An isoleucine on one of the target's helices sits at the heart of this site, next to a strand whose backbone is free to pair with a binder. The target is a CRISPR-associated protein from Pseudomonadota, or possibly one domain of it, and the binder is a 79-residue minibinder. All structures here are modelled, and every binding outcome is a prediction rather than a measurement.

Target sequence: MSIYLVSRHQGAVDWMRHMGHHYDEHLTHLANYEALSAGDVVVGSLPINIVADLADHGVTYWHLSLYIPEQLRGVELSAEQLSKLDAKLEEYVVLRGNSNAL

Starting design: GSWTEYEVIVKPTENDDDNYPRVRLAIDDDTTFFIALSSDGTATAVSDDDDDAADKFEVTEPYERLAGGRVRIKFRIKS

The predicted pose of the binder on its target:
Amino acid sequence: MSIYLVSRHQGAVDWMRHMGHHYDEHLTHLANYEALSAGDVVVGSLPINIVADLADHGVTYWHLSLYIPEQLRGVELSAEQLSKLDAKLEEYVVLRGNSNAL
Amino acid sequence: GSWTEYEVIVKPTENDDDNYPRVRLAIDDDTTFFIALSSDGTATAVSDDDDDAADKFEVTEPYERLAGGRVRIKFRIKS
Repeated sequence: MSIYLVSRHQGAVDWMRHMGHHYDEHLTHLANYEALSAGDVVVGSLPINIVADLADHGVTYWHLSLYIPEQLRGVELSAEQLSKLDAKLEEYVVLRGNSNAL
Repeated sequence: GSWTEYEVIVKPTENDDDNYPRVRLAIDDDTTFFIALSSDGTATAVSDDDDDAADKFEVTEPYERLAGGRVRIKFRIKS
């Protein structure tokens, strides 16, 4: 079982360390689902279609909610700044509606 | 386009401006929907971008409360 942080944002990496959230490896993108095993965990801010794919592969997903105001977009933010902007982890389970019926 | 159906199970961790629970969903790299959860069982999609989100995202039935403070929300997204 491995825990992957998937994010292109250094602030997300810094925030995970700041909050003491453990992960084994940081990836800037999720290129190959076959490298993941059932029981692995992904933490990230991924589109819902990717999250549904992770569920199909038996991978647990924790959504990293980053709330960045428009005037701060493109600005590199510290972990402390992200905490003040209410960054959170939420466990999601996402399933496609038709995958179980067909 | 066509609609794809999803369901999400999640424990809400934030509230909207009226103190109702809400959930964030990322549809793609640039689009996030917020789903406000009313006490009467209604789930309502709201977006920072009022026009485009409403045309391609729809909550399809009342949300269901689950054990441990989790909710199940059923919705569809138009590609």

In the starting model, the binder's first strand makes backbone hydrogen bonds to target Val93, Leu95 and Gly97. Binder Tyr6, Phe75 and Ile77 surround the isoleucine, Ile48, while binder Val8, Val10 and Leu25 rest against target Tyr92. Each round mutates the reference, meaning the best design so far, and is compared with it.

## Round 1

Glu7Pro + Ile27Met + Asp28Glu on the binder: predicted binding is far down against the reference. The model cannot place this variant reliably. Glu7, in the first strand, pairs with the backbone of target Leu95, whereas positions 27 and 28 only graze the area around target Pro47. Proline lacks a backbone NH and fits strands poorly, so it is the likeliest culprit, though it is not tested alone.

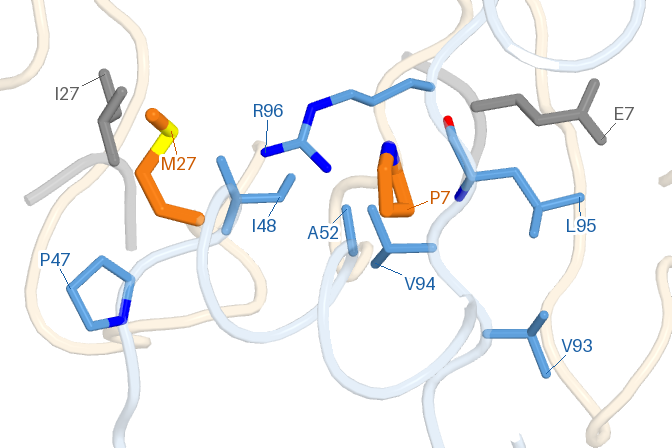
Glu7Pro + Ile27Met laid onto the earlier pose near target Pro47, Ile48 and Leu95, with old side chains gray, new ones orange and target residues blue. These views use one predicted model apiece and draw its polar contacts as dashes; the discussion ignores those that don't recur across predictions.

## Round 2

The Tyr6Glu + Arg24Leu + Ile27Pro form of the binder is predicted to grip the target far less tightly. No dependable complex emerges. Tyr6 normally covers target Ile48, Ala52 and Arg96, and glutamate offers a charge in place of that broad ring. Proline could also distort the third strand, where the backbone of Arg24 bonds to target Tyr92. These effects cannot be separated.

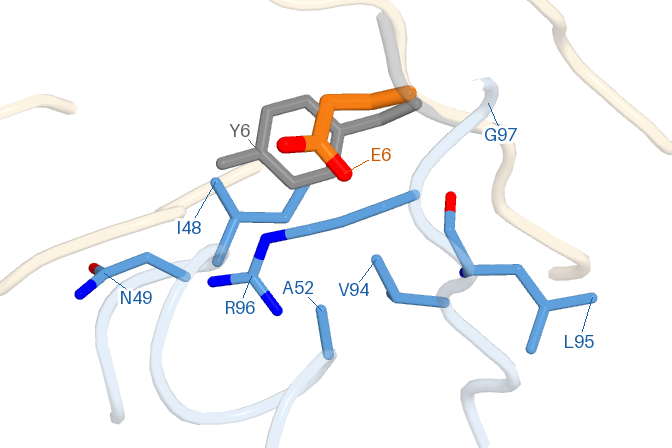
Tyr6Glu laid onto the earlier pose, beside target Ile48, Ala52 and Arg96.

## Round 3

Per the model, Asp29Tyr probably enhances recognition of the target. The aspartate, in a binder loop, hardly reaches target Pro47. Tyrosine lies against target Arg8, Leu46, Pro47 and Ile50, a largely nonpolar patch that plausibly suits a ring better than a small acid. Elsewhere, binder Val23 settles on target Tyr92, and Arg24 gains a backbone hydrogen bond to target His63. This variant becomes the reference.

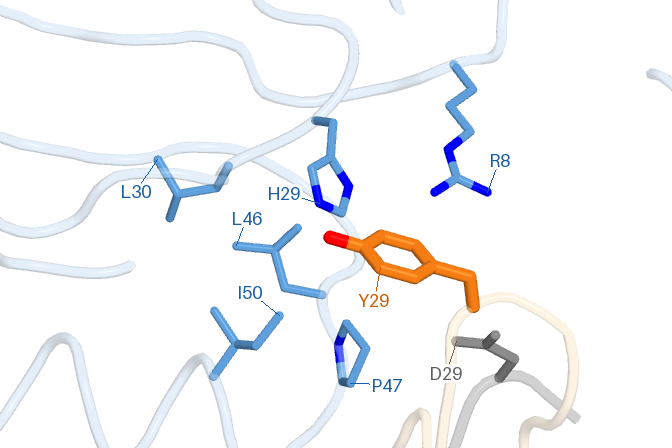
Asp29Tyr with target Arg8, Leu46, Pro47 and Ile50.

## Round 4

The Val10Ile + Arg22Val variant is expected to bind about as well as the reference. Isoleucine keeps the valine's contact with target Tyr92 and extends to Glu90, while position 22 only brushes that glutamate with either side chain. Extra hydrocarbon beside an acid seems to offer little, and the pair is not kept.

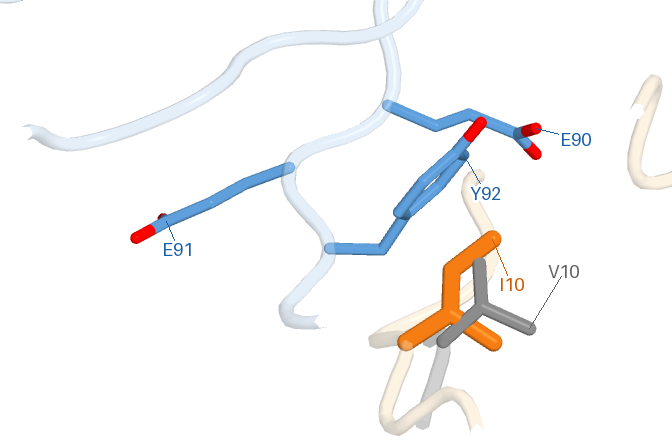
Val10Ile with target Glu90, Glu91 and Tyr92.

## Round 5

Glu7Asp on the binder: predicted binding is down against the reference. The backbone pairing with target Leu95 survives, but the shorter side chain no longer lies against the leucine. Binder Val8 and Val23 also lose touch with target Tyr92, and Arg24 loses its bond to target His63. Since the charge is unchanged, the loss probably reflects aspartate's shorter reach and weaker taste for strands. Glu7 stays.

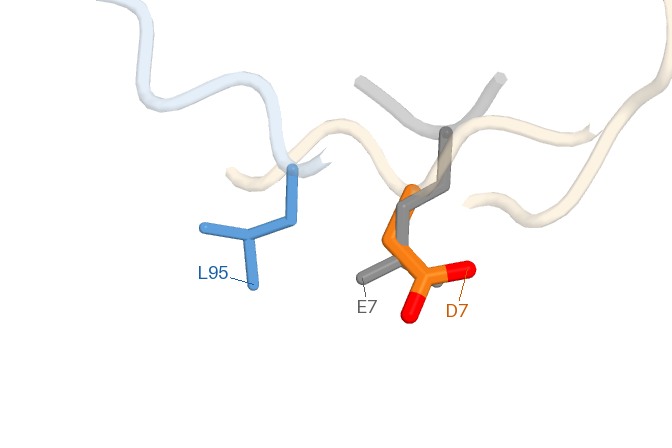
Glu7Asp with target Leu95.

## Round 6

The Glu5Tyr form of the binder is predicted to grip the target just as tightly. Both residues pair with target Gly97 through the backbone. The ring additionally reaches target Asn98 and Ser99, while binder Val23 slips off target Tyr92. Covering this polar loop brings no evident net gain, and the reference is unchanged.

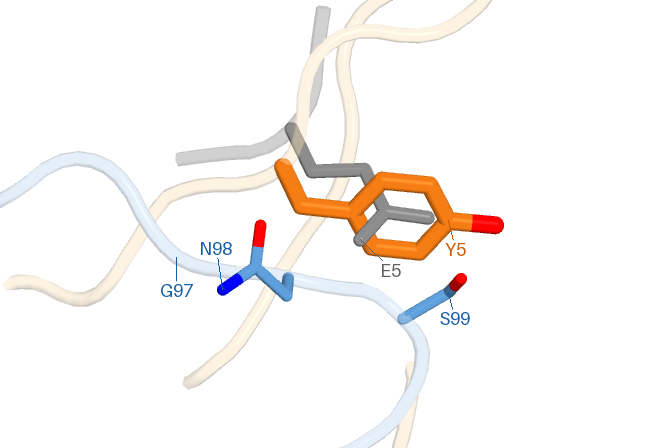
Glu5Tyr with target Gly97, Asn98 and Ser99.

## Round 7

Per the model, Tyr6His + Glu7Ala probably impairs recognition severely. The variant's position on the target is uncertain. Histidine is smaller and more polar than the tyrosine that spans target Ile48, Asn49, Ala52 and Arg96, and alanine removes most of the side chain lying on target Leu95. Either could undermine the first strand's hold, and neither is kept.

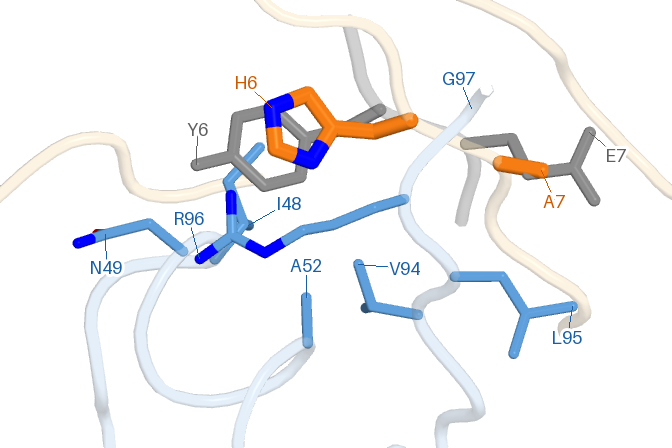
Tyr6His + Glu7Ala with target Ile48, Asn49, Leu95 and Arg96.

## Round 8

The Val23Ile variant is expected to bind about as well as the reference. Valine, in the third strand, touches target Tyr92, but isoleucine has no lasting target contact. Further away, binder Thr13 meets target Glu90 and binder Asp48 hydrogen-bonds to target Tyr67, while binder Glu14 comes unfavorably close to target Asp86. These shifts may cancel out. Val23 remains.

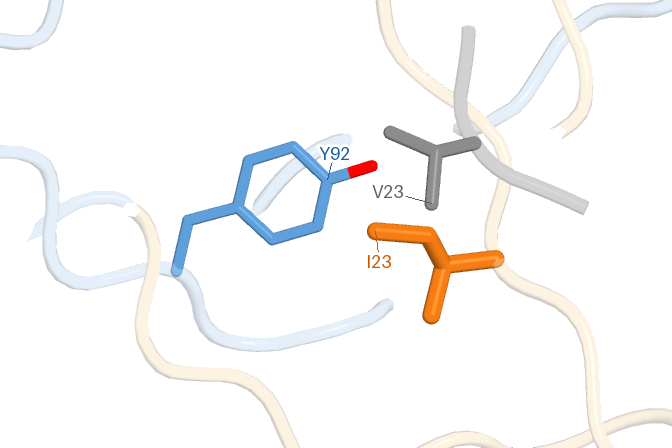
Val23Ile with target Tyr92.

## Round 9

Tyr6Arg on the binder: predicted binding is far down against the reference. This single mutation is enough to leave the model without a trustworthy complex. Arginine is long, but it probably cannot replace a flat ring over target Ile48 and Ala52, and it would bring positive charge near target Arg96. Tyr6 stays.

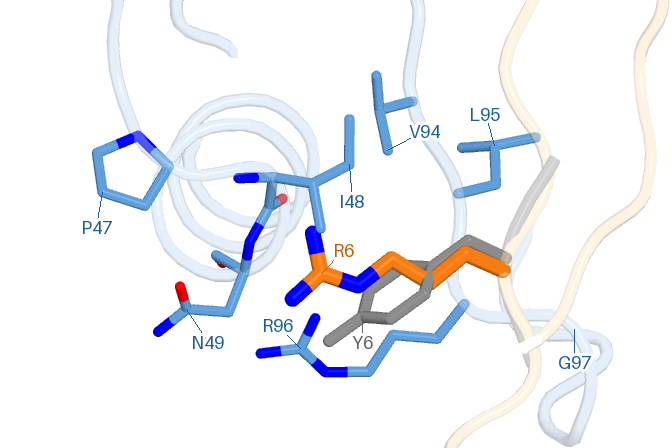
Tyr6Arg laid onto the earlier pose, beside target Ile48, Asn49 and Arg96.

## Round 10

The Asp17Ser + Tyr29His form of the binder is predicted to grip the target less tightly. Loop position 17 has no stable target contact before or after. Histidine at 29 only skims target Pro47, giving up the tyrosine's packing on Arg8, Leu46 and Ile50, and binder Arg24 loses its bond to target His63. This largely undoes the contacts gained in round 3, which points to position 29 as the cause. The pair is dropped.

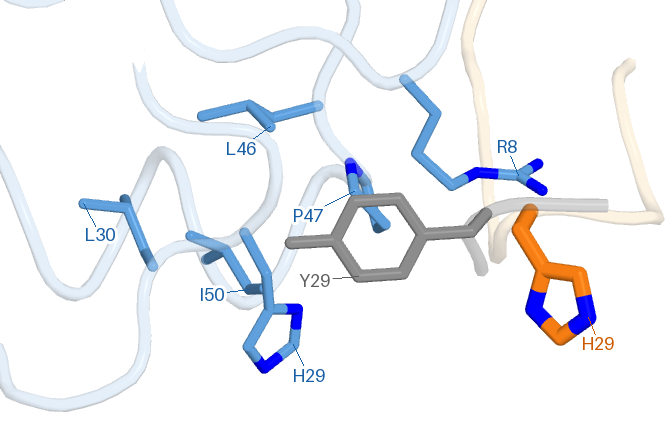
Tyr29His with target Arg8, Leu46, Pro47 and Ile50.

## Round 11

Per the model, Val8Glu + Ile9Met + Ile77Tyr probably impairs recognition severely. No reliable binding arrangement is found. In the reference, Val8 nestles against target Tyr92 and Val94, Ile9 pairs with the backbone of target Val93, and Ile77 touches target Ile48. An acid among nonpolar groups and a bulkier residue beside Ile48 are both plausible liabilities, but the blame cannot be assigned.

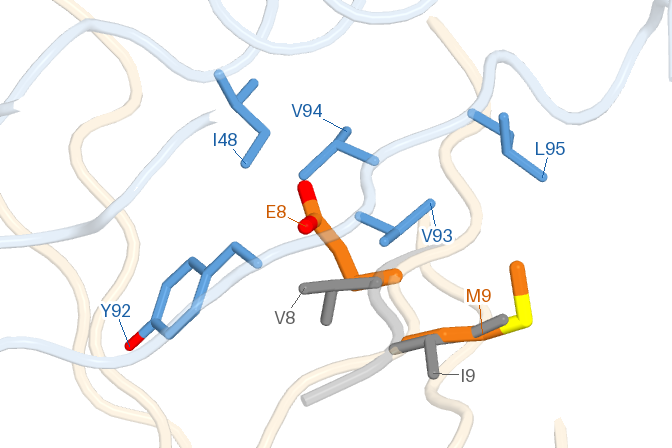
Val8Glu + Ile9Met laid onto the earlier pose, along target Tyr92, Val93 and Val94.

## Round 12

The Tyr6Asp + Phe34Val variant is expected to bind far less avidly than the reference. Its docking is uncertain too. Phe34, in the fourth strand, only grazes target Leu66 and Tyr67, though shrinking it could affect the binder's own fold. Losing the Tyr6 ring over target Ile48 is the likelier cause, consistent with the glutamate, histidine and arginine variants.

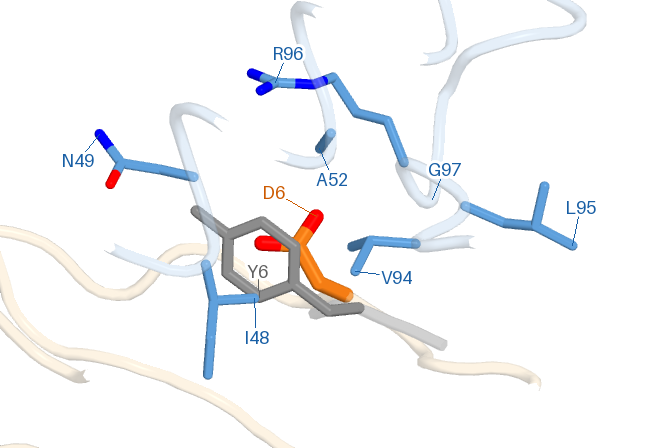
Tyr6Asp with target Ile48, Asn49, Ala52 and Arg96.

## Round 13

Phe34Tyr on the binder: predicted binding is flat against the reference. Tyrosine turns a glancing contact with target Tyr67 into real packing, but binder Arg24 loses its backbone bond to target His63. The added hydroxyl appears tolerated without being useful, and it is not carried forward.

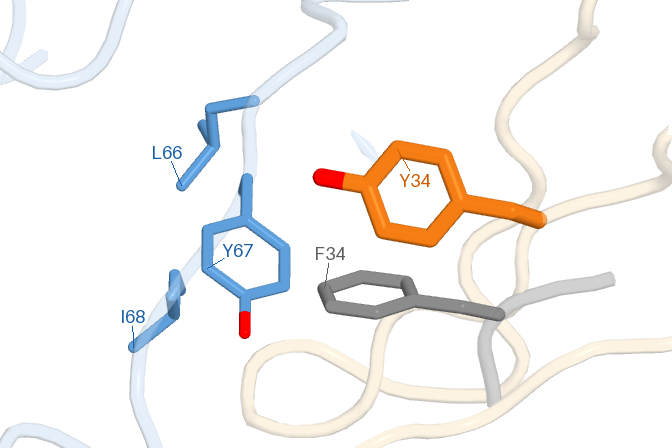
Phe34Tyr with target Leu66, Tyr67 and Ile68.

## Round 14

The Glu7Leu + Phe75Tyr form of the binder is predicted to grip the target far less tightly. The model settles on no convincing complex. Phe75, in the eighth strand, lies against target Ile48, where a hydroxyl might be crowded or lack a partner. Leucine would seem a reasonable neighbor for target Leu95, but its own effect is unknown. The earlier contacts do not settle why the pair fares so poorly.

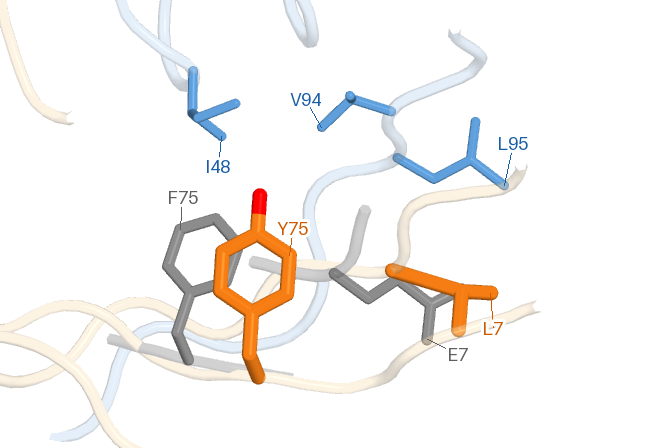
Glu7Leu + Phe75Tyr with target Ile48, Val94 and Leu95.

## Round 15

Per the model, Glu7Gln + Val10Thr + Asp50Pro probably enhances recognition of the target. Glutamine has glutamate's length without its charge, and preserves both the backbone pairing and the packing with target Leu95. Threonine, shaped like valine, stays on target Tyr92 and adds a hydrogen bond to the backbone of target Glu91. Loop position 50 makes no steady contact in either form. The new bond is an attractive explanation, but no mutation is isolated. All three enter the reference.

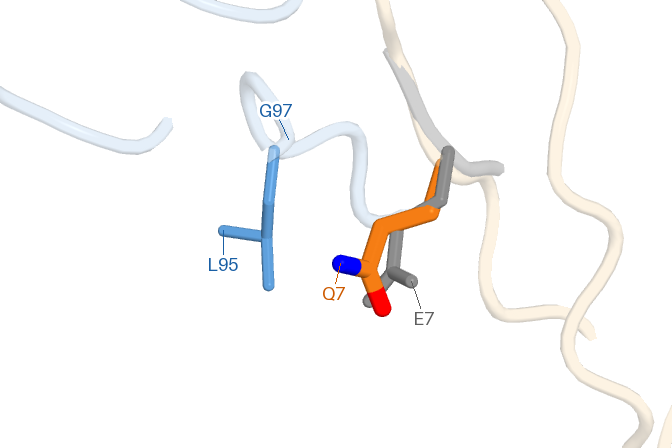
Glu7Gln with target Leu95 and Gly97.

## Round 16

The Leu25Tyr + Asp28Glu + Asp48Phe variant is expected to bind less avidly than the reference. Tyr25 touches target Ile48 and Tyr92, as leucine does, and Glu28 drifts away from target Pro47. The binder's new Phe48, in a loop, gains packing on target Tyr67, Ile68 and Pro69. However, binder Ala26 loses its backbone bond to target Ile48, Arg24 its bond to target His63, and Thr13 its contact with target Lys88. The larger ring at 25 may push the third strand out of place. None of these mutations is kept.

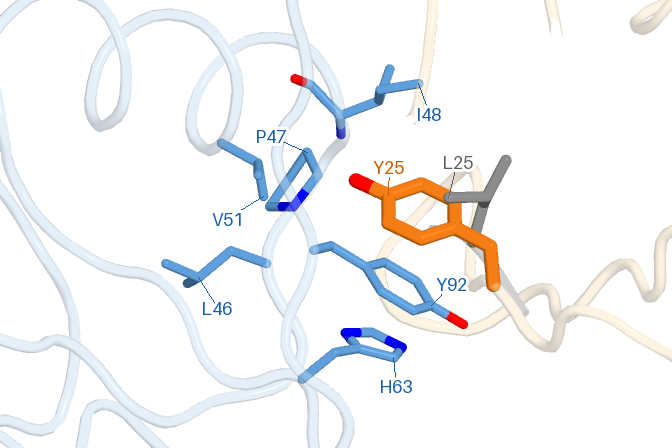
Leu25Tyr with target Ile48, His63 and Tyr92.

## Round 17

Lys11Arg + Ala26Leu on the binder: predicted binding is up against the reference. Lys11 has no persistent target contact, and arginine just reaches target Glu91. Leucine retains the alanine's backbone bond to target Ile48 and adds packing on target Ser45 and Leu46. Filling that space looks like the main benefit, although the mutations are only tested together. Both join the reference.

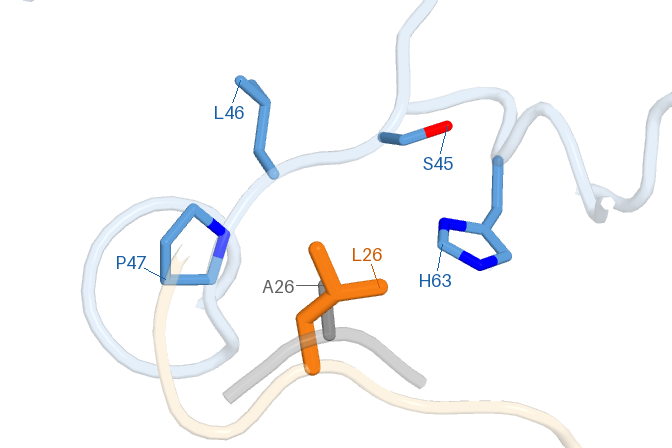
Ala26Leu with target Ser45, Leu46 and Pro47.

## Round 18

The Arg24Asp form of the binder is predicted to grip the target more tightly. Arginine bonds to target His63, Leu66 and Tyr92 and lies against Tyr67. Of these, aspartate keeps only the backbone bond to Tyr92, but it gains a hydrogen bond to target Ser65. Elsewhere, binder Arg11 now rests on target Glu90 and binder Phe33 on target Ile48, while Thr13 loses its bond to target Lys88 and its packing on Glu90. The short side chain may let the surfaces fit more closely. Asp24 is carried forward.

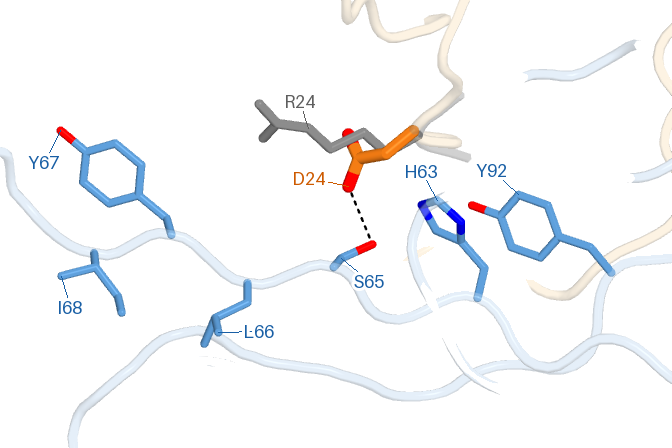
Arg24Asp with target His63, Ser65, Tyr67 and Tyr92.

## Round 19

Per the model, Glu5Asp probably leaves recognition of the target intact. Aspartate keeps the same backbone bond and packing with target Gly97. Together with the tyrosine result, this suggests that position 5 works mainly through its backbone. Glu5 stays.

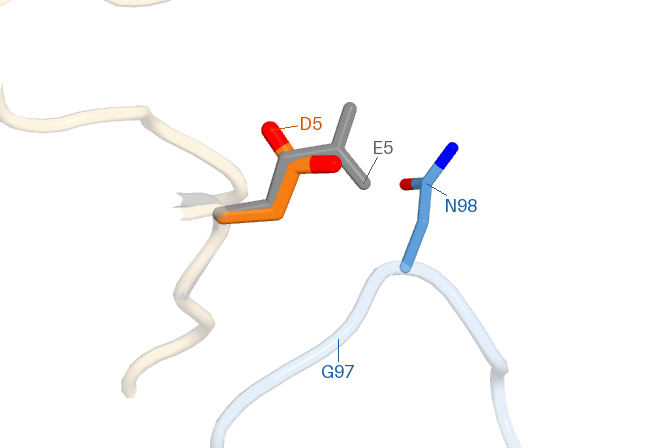
Glu5Asp with target Gly97 and Asn98.

## The final design

The best design is the round 18 variant, carrying Glu7Gln + Val10Thr + Lys11Arg + Arg24Asp + Ala26Leu + Asp29Tyr + Asp50Pro. It is predicted to bind far better than the starting design, and the model is confident about its interface.

Final sequence: GSWTEYQVITRPTENDDDNYPRVDLLIDYDTTFFIALSSDGTATAVSDDPDDAADKFEVTEPYERLAGGRVRIKFRIKS

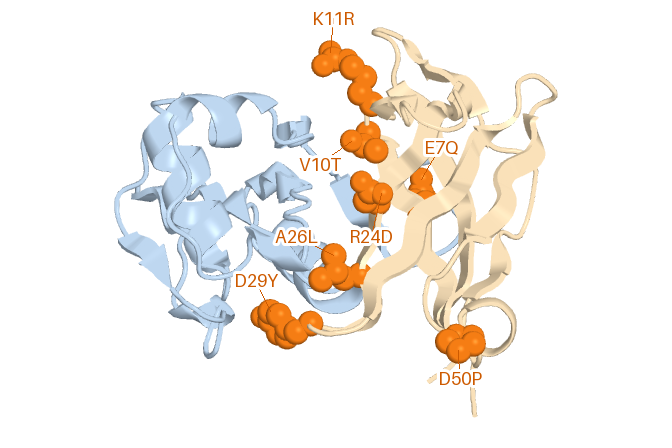
The whole final complex, with the target pale blue, the binder pale orange and side chains that differ from the start shown as orange spheres.

## What the target wants

The predictions favor a binder strand paired with target Val93, Leu95 and Gly97, backed by nonpolar side chains. Binder Tyr6, Leu25, Phe33, Phe75 and Ile77 enclose target Ile48, and binder Val8, Thr10, Val23 and Leu25 cover target Tyr92. Position 6 appears to need its tyrosine, since every variant replacing it fares far worse. Position 7 suits glutamine or glutamate, long enough to lie on target Leu95, whereas position 5 accepts varied side chains.

Around this core, the models favor tyrosine at binder position 29 for target Leu46, Pro47 and Ile50, and leucine at 26 for target Ser45 and Leu46. Polar groups belong where they have partners. In the final model, binder Asp24 bonds to target Ser65 and Thr10 to the backbone of target Glu91, while binder Arg11 and Asp30 form salt bridges with target Glu90 and Arg8, respectively.

The predictions disfavor losing the ring at position 6 and shortening position 7. Less firmly, because these changes come in combinations, they argue against histidine at 29, proline in the contacting strands, an acid at 8, and tyrosine at 25, 75 or 77. Added contact at the rim, as with tyrosine at 5 or 34, brings no predicted gain by itself.